Q: The target is a LysR family transcriptional regulator from Candidatus Altarchaeota.
Target sequence: MKPRARIWIEDRGKPLFGDGKIALLETIEWFGSMNRAAQEFGMSYLHAQKKIKTLEKRLGVKLVETTVGGKHGGGSKLTGKGRRLIKNYKKFRDEVDAVMQKMWDLLLQRRASPSL
Starting binder, 63 residues: MPVEQLSKEEKDARVLRAYFRYEQERTGEDYSELASGSDSQNIAWQEENPERAQELIDYFRNH

In silico complex, binder last:
């Protein structure tokens, strides 16, 4: 049995980000393109851009750099802070999962002793 | 193909596939059919698991 949770980060009582926005950022890095990432999430480029811009404004940092088209084309990539946000959130997510599993296993162990 | 031309069901299937891909990478659990499957496969799973699908889609889309 594996305990599951849906988690997100709030700031001043309002949702800020969780697994979904982190996955969107990872997908931007993977494709090098916000438009391709938006397509993978079934949303328009403008909607994905708004989600990212709103997050950046509320955090006070840039997470995505976009290069407009030129001789070699444009693209998008994460900033150093964007990569750090993903790394730190995923570590947090993994540690929460591990603690939930440990506590669930301990509760099962507090039941009547197994036959062996 | 522009995302504006996708049906609601196709958009939902993409969100759900993105969720299972993310969970598979994060946890190591095997969600291959849902993480790498077609929109039709994900739509079929949603029809078999409507409450679970809606919860995951809403969660991943909004957070």
């Amino acid at each position: 049995m594996k305990p599951r949770a849906r988690i997100w980060i709030e700031d001043r009582g309002k949702p800020l980000f969780g697994d979904g926005k982190i996955a969107l950022l990872e997908t931007i890095e993977w494709f090098g393109s916000m438009n391709r990432a938006a397509q993978e999430f079934g949303m328009s480029y403008l909607h994905a851009q708004k989600k990212i811009k709103t997050l950046e404004k509320r955090l006070g940092v840039k997470l995505v750099e976009t290069t407009v088209g030129g001789k070699h084309g444009g693209g998008s990539k994460l900033t150093g802070k964007g990569r750090r946000l993903i790394k730190n959130y995923k570590k947090f997510r993994d540690e929460v999962d591990a603690v939930m599993q440990k506590m669930w296993d301990l509760l099962l162990q507090r039941r009547a002793s197994p036959s062996l | 193909m522009p995302v504006e031309q996708l049906s609601k069901e196709e958009k939902d299937a993409r969100v759900l596939r993105a969720y299972f891909r993310y969970e598979q990478e994060r946890t190591g659990e095997d969600y291959s059919e849902l993480a790498s499957g077609s929109d039709s496969q994900n739509i079929a799973w949603q029809e078999e698991n409507p409450e679970r699908a809606q919860e995951l889609i809403d969660y991943f889309r909004n957070h």
Every structure and every outcome discussed here is computed, not measured. First variant: R14->F with Y22->R, both in the binder's helix 1. Is it predicted to bind the target less well than the working design?

A: Yes, far less well by prediction, and the model settles on no reliable pose. In the working design, the R14 side chain hydrogen-bonds to the backbone of the target's Q39 and packs against its G42, while Y22 packs on the target's D19 and A23 and hydrogen-bonds to D19. Phenylalanine cannot replace R14's hydrogen bond, which may contribute, but the two mutations can't be separated. Neither is kept.

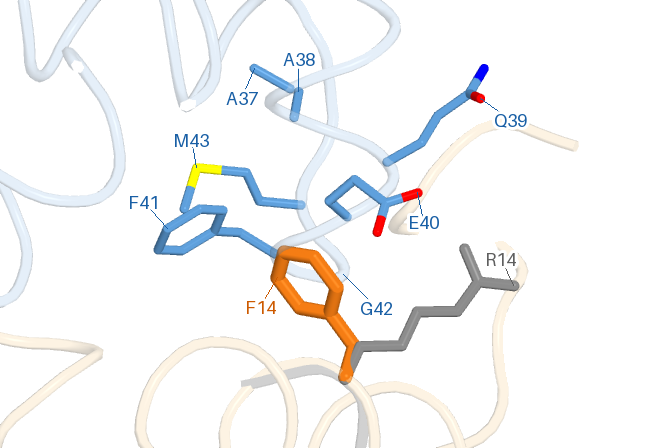
Close-up of R14->F laid onto the earlier design's pose, near the target's Q39, E40, F41 and G42; the old side chain is gray, the new one orange and the target's residues blue. These views use one predicted model apiece and draw its polar contacts as dashes; some don't hold up in repeat predictions, and the text doesn't count them.

Q: Next, A18->L in helix 1 with E29->Y in the loop after it. Does the pair undermine what the working design is predicted to do well?

A: Yes, the prediction is clearly worse. A18 packs on the target's F41, and L18 reaches E40 as well. E29, however, forms a salt bridge with the target's K2, and Y29 makes no steady contact. A neutral tyrosine can't replace that charge pairing, a likely part of the loss. The working design stays as it was.

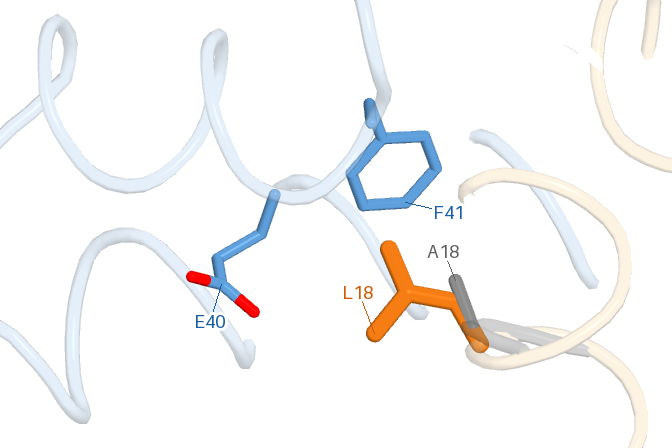
Close-up of A18->L beside the target's E40 and F41.

Q: Now S38->P in a loop, L56->A in helix 3 and H63->Y near the C-terminus. What happens to predicted affinity?

A: Predicted affinity rises clearly, and all three mutations are carried forward. The contacts don't say why. Position 38 touches nothing steadily before or after, and position 56 only grazes the target's R6. Y63 keeps what H63 had: packing on the target's W8 and P15, and backbone-to-backbone hydrogen bonds with G18 and K21. Elsewhere, the binder's K11 now packs on the target's G42, and Y59 gains a hydrogen bond to the backbone of D19. No single mutation can claim the credit.

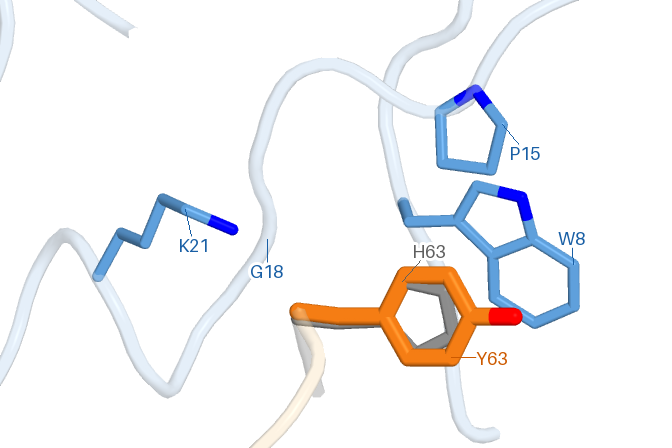
Close-up of H63->Y near the target's W8, P15, G18 and K21.

Q: From that new working design, take E4->S in the N-terminal loop, R17->E in helix 1 and Y63->M. What consequence is predicted for binding?

A: Weaker binding, by a clear margin in the prediction. M63 keeps the packing on the target's W8 and P15 and the backbone hydrogen bonds. E4 had only a marginal contact with the target's S44, and R17 a marginal one with E40; both vanish. R17->E also puts a negative charge near the negative E40, which may be unfavorable, though the three changes arrive together. None is kept.

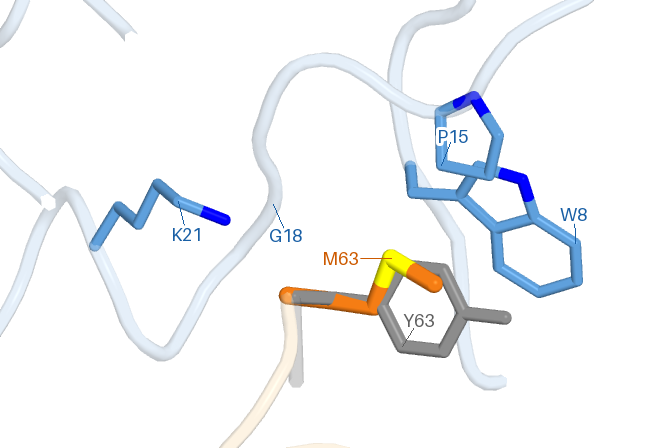
Close-up of Y63->M near the target's W8, P15, G18 and K21.

Q: Before I put R14->L, Y59->F and R61->I on the order sheet, tell me: are they predicted to hurt binding?

A: Yes, badly: predicted binding falls far below the working design's, with no dependable pose. R14 loses its means of hydrogen-bonding to the Q39 backbone. Y59, in helix 3, packs on the target's R6, I7 and D19 and hydrogen-bonds to the D19 side chain and to the backbones of I7 and D19. Phenylalanine keeps the ring but lacks the hydroxyl, so lost hydrogen bonding is a plausible cause. R61 meets the target's K51 through its own backbone, so its side chain's role is unclear. All three are dropped.

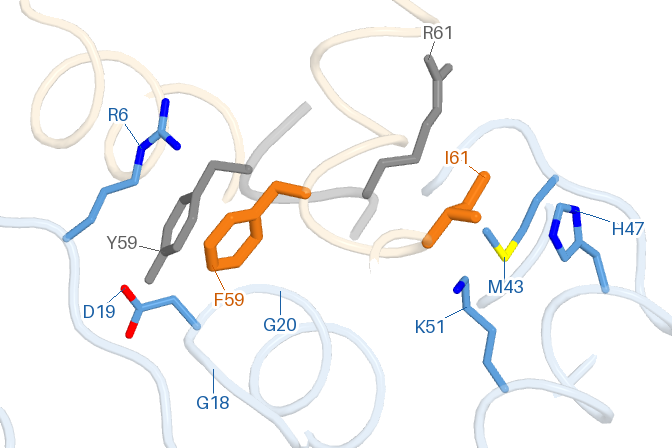
Close-up of Y59->F and R61->I, with the target's R6, D19, G20 and K51 among the residues drawn.

Q: Does a variant with F60->P and R61->Q, both in helix 3, outperform the working design in the predictions?

A: No, it is predicted to underperform severely, again without a trustworthy pose. F60 packs on the target's D19, G20, A23 and F41. Proline offers a smaller, non-aromatic side chain and tends to disrupt helices, so F60->P is a reasonable suspect, but R61->Q came with it. The working design is unchanged.

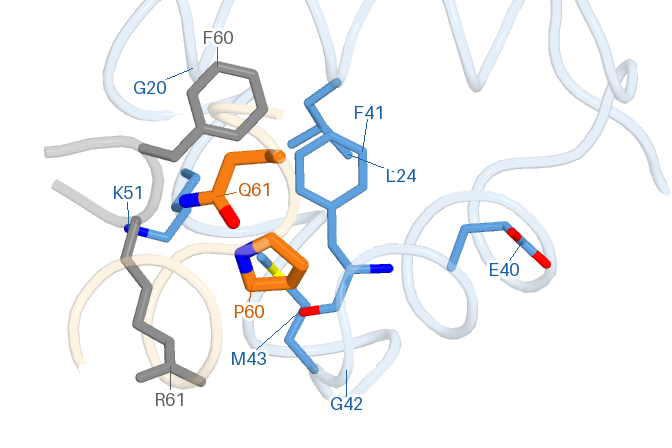
Close-up of F60->P and R61->Q laid onto the earlier design's pose, with the target's G20, F41 and K51 among the residues drawn.

Q: K11->R in helix 1 with Y63->F: is this variant predicted to bind less well than the working design?

A: No, about as well. R11 still packs on the target's G42, and F63 keeps Y63's packing on W8 and P15 and its backbone hydrogen bonds. Both swaps are conservative: one keeps the positive charge, the other the aromatic ring. Y59 loses its packing on I7 and its hydrogen bond to the D19 backbone, without a visible penalty. With no gain, neither mutation is adopted.

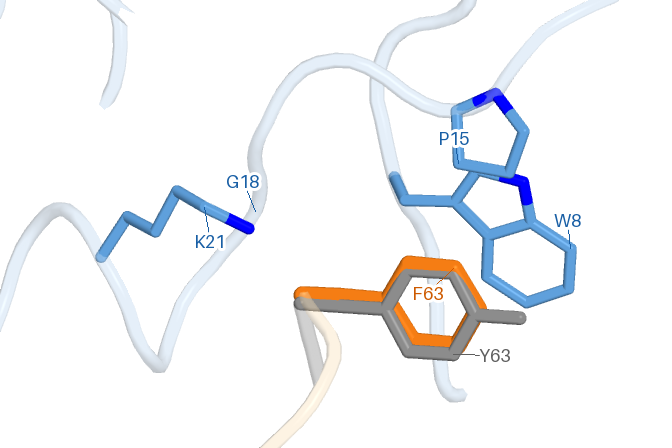
Close-up of Y63->F near the target's W8, P15, G18 and K21.

Q: Y63->F again, now with E4->S and Y22->V. Does this undermine the working design's predicted strengths?

A: No, it keeps pace in the predictions. V22 still packs on the target's D19 but gives up the hydrogen bond to it and the contact with A23. S4 loses E4's slight touch on S44, while F63 holds its contacts. Elsewhere, the binder's E25 gains a salt bridge with the target's R93, which may compensate. The mutations are not carried forward.

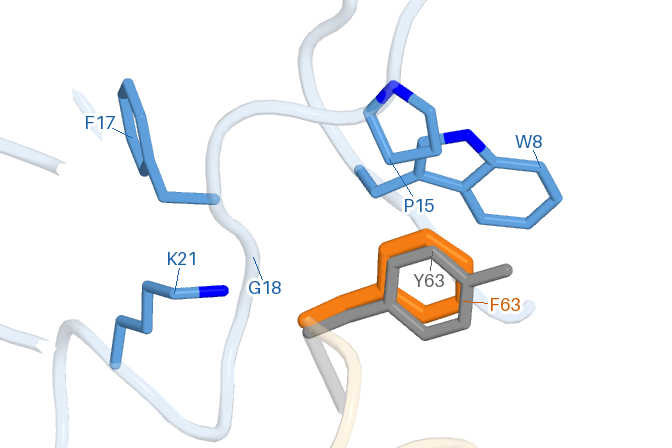
Close-up of Y63->F near the target's W8, P15, F17, G18 and K21.

Q: E4->I, Y19->Q in helix 1 and R61->W: what happens to predicted affinity?

A: It falls steeply. W61 actually adds packing on the target's M43, H47 and K51 and keeps the backbone hydrogen bond to K51. Q19 grazes R6 much as Y19 did, and I4 loses the faint contact with S44. But the binder's V3 and K11 no longer pack on G42, nor V3 on M43. The bulky tryptophan may disturb that neighboring patch; the combination leaves this open. All three are discarded.

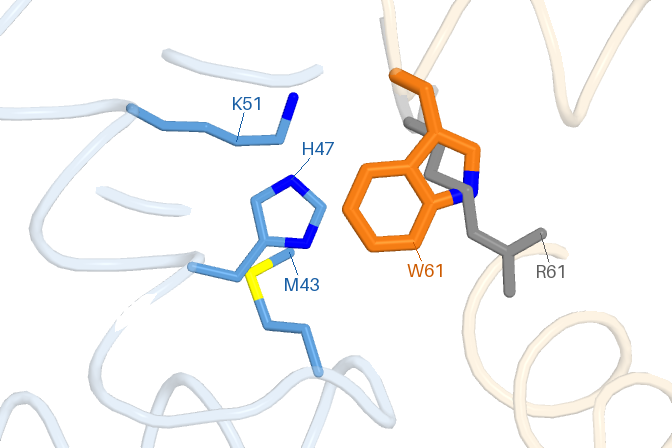
Close-up of R61->W near the target's M43, H47 and K51.

Q: V3->L in the N-terminal loop and Y22->F: what is the predicted consequence for binding?

A: Binding is predicted to weaken clearly. L3 keeps V3's packing on the target's G42 and M43 and adds S44. F22 packs on D19, I22, A23 and K90 but loses the hydrogen bond to D19. That loss alone is a doubtful explanation, since V22 lacked the bond too and its variant held level. The contacts leave the result unexplained, and the working design stands.

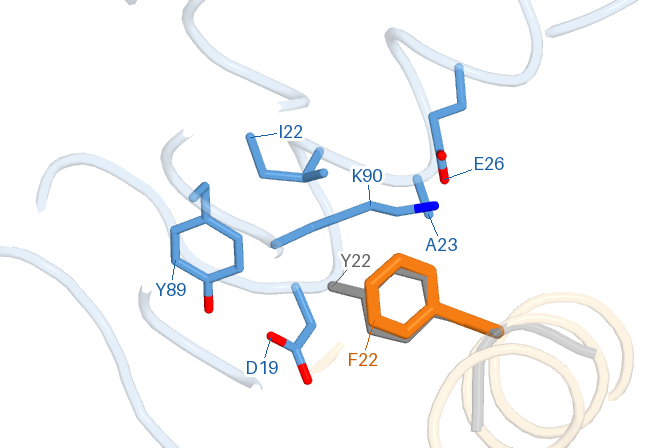
Close-up of Y22->F among target residues including D19, I22, A23 and K90.

Q: Before ordering K11->R with F60->E, should I expect predicted binding to suffer?

A: Yes, drastically, and no credible pose emerges. K11->R was tolerated alongside Y63->F, so suspicion falls on F60->E. F60 packs against the target's D19, G20, A23 and F41; glutamate swaps a nonpolar ring for a negative charge near the negative D19. That is a likely cause, not a proven one. Neither change is kept.

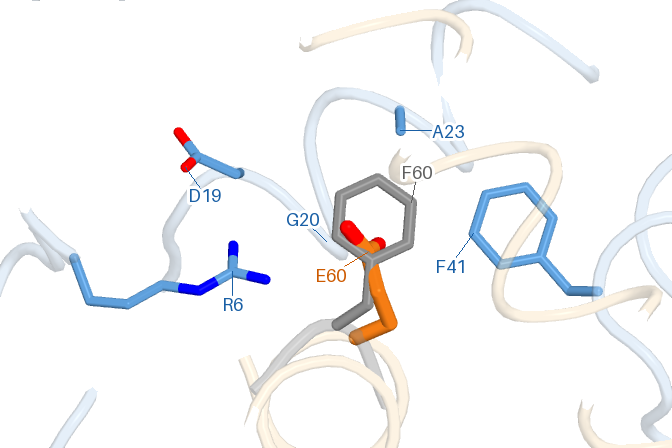
Close-up of F60->E near the target's R6, D19, G20, A23 and F41.

Q: Three in helix 3: E55->W, Y59->I and R61->K. Is this variant predicted to outperform the working design?

A: No, it is predicted to be far worse. E55 forms a salt bridge with the target's R6; W55 only packs on it. I59 also keeps just the packing on R6, losing contact with I7 and D19 and every hydrogen bond Y59 made. K61 retains the backbone hydrogen bond to K51. Lost charge pairing and hydrogen bonding probably both matter, in unknown shares. The working design carries on.

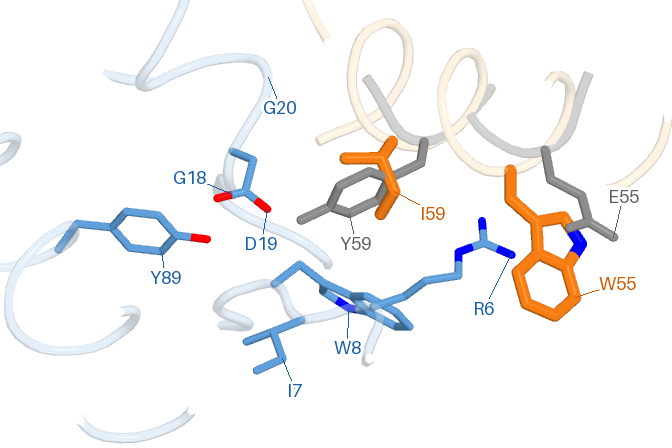
Close-up of Y59->I and E55->W, with the target's R6, I7 and D19 among the residues drawn.

Q: K11->N and R26->Q, both in helix 1: predicted to bind less well?

A: Yes, far less well. N11 still packs on the target's G42. R26 packs on R93 and forms a salt bridge with D97; Q26 keeps the packing and hydrogen-bonds to D94 instead. Being neutral, glutamine can't form the salt bridge, a plausible reason for the drop, although K11->N is not cleared. Both are rejected.

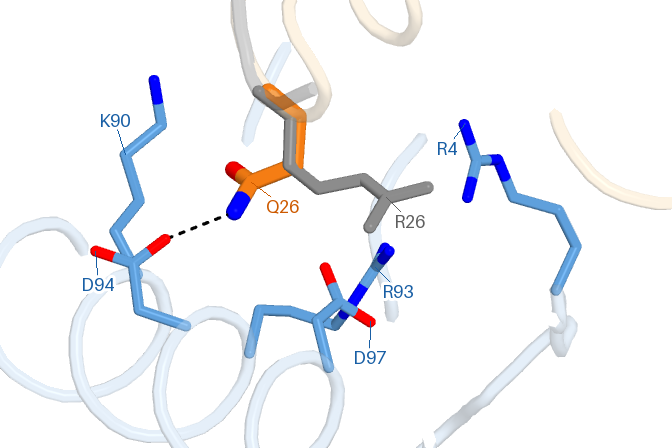
Close-up of R26->Q near the target's R4, K90, R93, D94 and D97.

Q: Does combining K11->H, R14->N and Y59->V undermine the working design in the predictions?

A: Yes, severely, and the pose is lost. The mutations touch K11's packing on the target's G42, R14's hydrogen bond to the Q39 backbone, and Y59's contacts with R6, I7 and D19. Valine has neither ring nor hydroxyl, so Y59->V probably contributes, but the shares can't be divided. Nothing carries over.

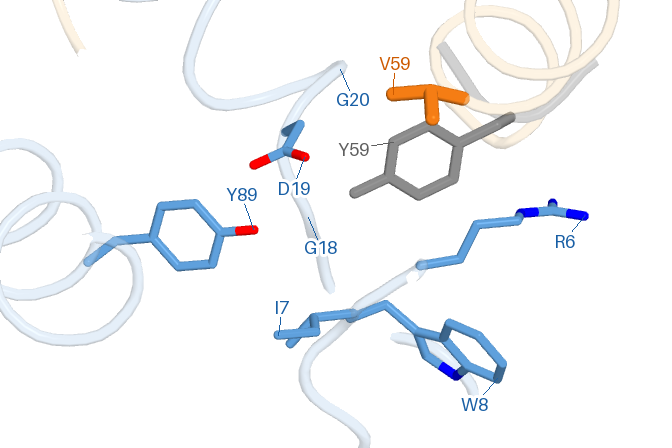
Close-up of Y59->V, with the target's R6, I7 and D19 among the residues drawn.

Q: V3->I with Y59->H: what happens to predicted affinity?

A: It falls clearly, though not as drastically. I3 packs on the target's G42, M43 and S44. H59 keeps packing on R6 and a hydrogen bond to D19, but loses the packing on I7 and D19 and the hydrogen bonds to their backbones. Histidine's partial replacement of tyrosine's polar contacts may explain the milder loss. The working design remains.

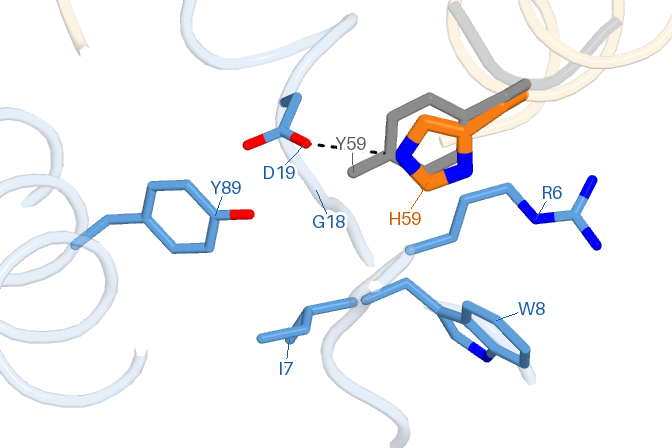
Close-up of Y59->H, with the target's R6, I7 and D19 among the residues drawn.

Q: R14->H and E55->D: what consequence is predicted for binding?

A: None to speak of; the prediction is about level. H14 loses the hydrogen bond to the Q39 backbone but packs on the target's E40, F41 and G42. D55 keeps the salt bridge with R6, as its retained negative charge would suggest. A draw brings no change to the working design.

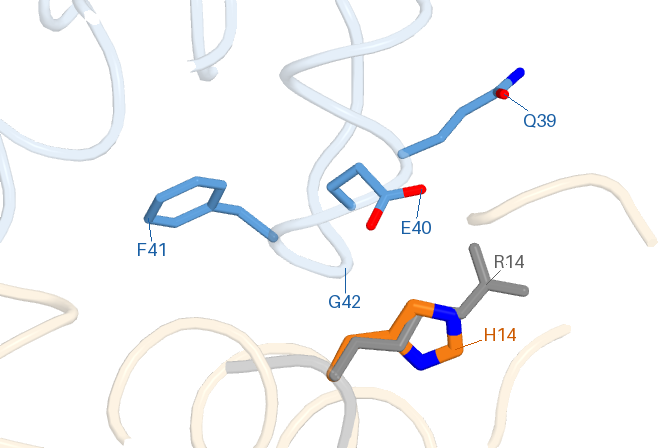
Close-up of R14->H near the target's Q39, E40, F41 and G42.

Q: Before I order A18->Q with D39->M in helix 2, tell me: is it predicted to hurt?

A: No, it is predicted to help clearly, and both mutations are adopted. Q18 packs on the target's E40 as well as F41, where A18 met only F41. A longer, polar side chain may suit that mixed spot. Position 39 has no steady contact before or after, so its contribution is unknown. Y59 loses its hydrogen bond to the D19 backbone, evidently without net cost.

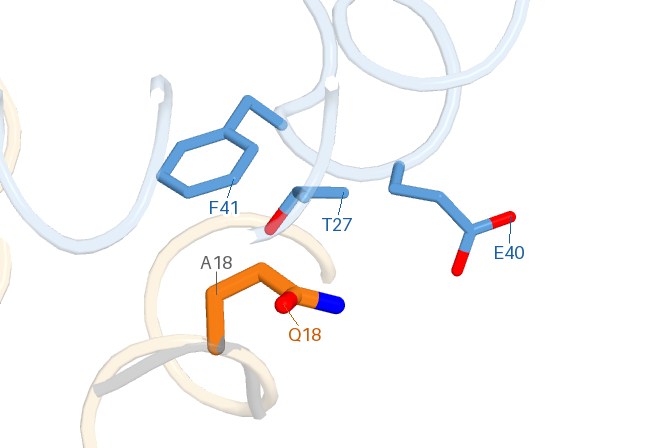
Close-up of A18->Q near the target's T27, E40 and F41.

Q: Which design is best overall, then?

A: This last one, predicted to bind clearly better than the start. It carries A18->Q, S38->P, D39->M, L56->A and H63->Y.
Final binder sequence: MPVEQLSKEEKDARVLRQYFRYEQERTGEDYSELASGPMSQNIAWQEENPERAQEAIDYFRNY

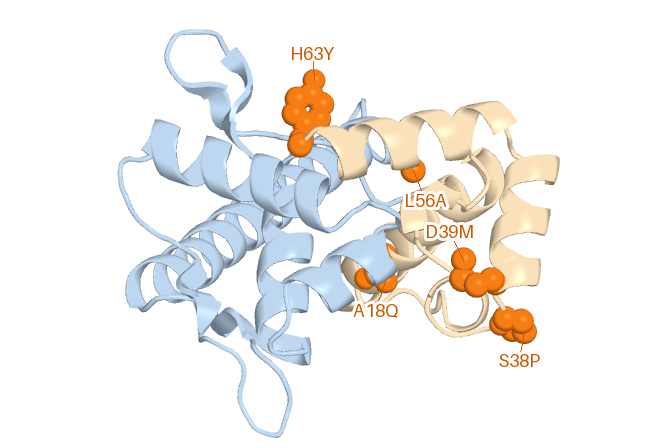
The whole final complex, with the target pale blue, the binder pale orange and the side chains that differ from the start shown as orange spheres.

Q: What does this target want from a binder?

A: The predictions favor an aromatic core in helix 3. Y59 is best left as tyrosine, combining a ring with hydrogen bonding around the target's I7 and D19; F, I, V and H all came with losses, always in company. F60 belongs against D19, G20, A23 and F41, and proline or glutamate there is best avoided.

Around the core, charges should match. Acidic side chains at 29 and 55 suit the target's basic K2, R4 and R6, and aspartate at 55 appears tolerable. R26 suits D97. At 14, arginine is the safe choice and histidine looks acceptable, while F, L and N appeared only in failing combinations.

Position 18 seems to favor glutamine over leucine, though both were tested with partners. Position 63 accepts tyrosine or phenylalanine against W8 and P15; methionine is doubtful. Position 22 is more forgiving than its hydrogen bond suggests, since valine held level in one combination. V3 is best left alone, as leucine and isoleucine both accompanied losses. So is R61: every replacement came with a large loss, although its partners may be to blame.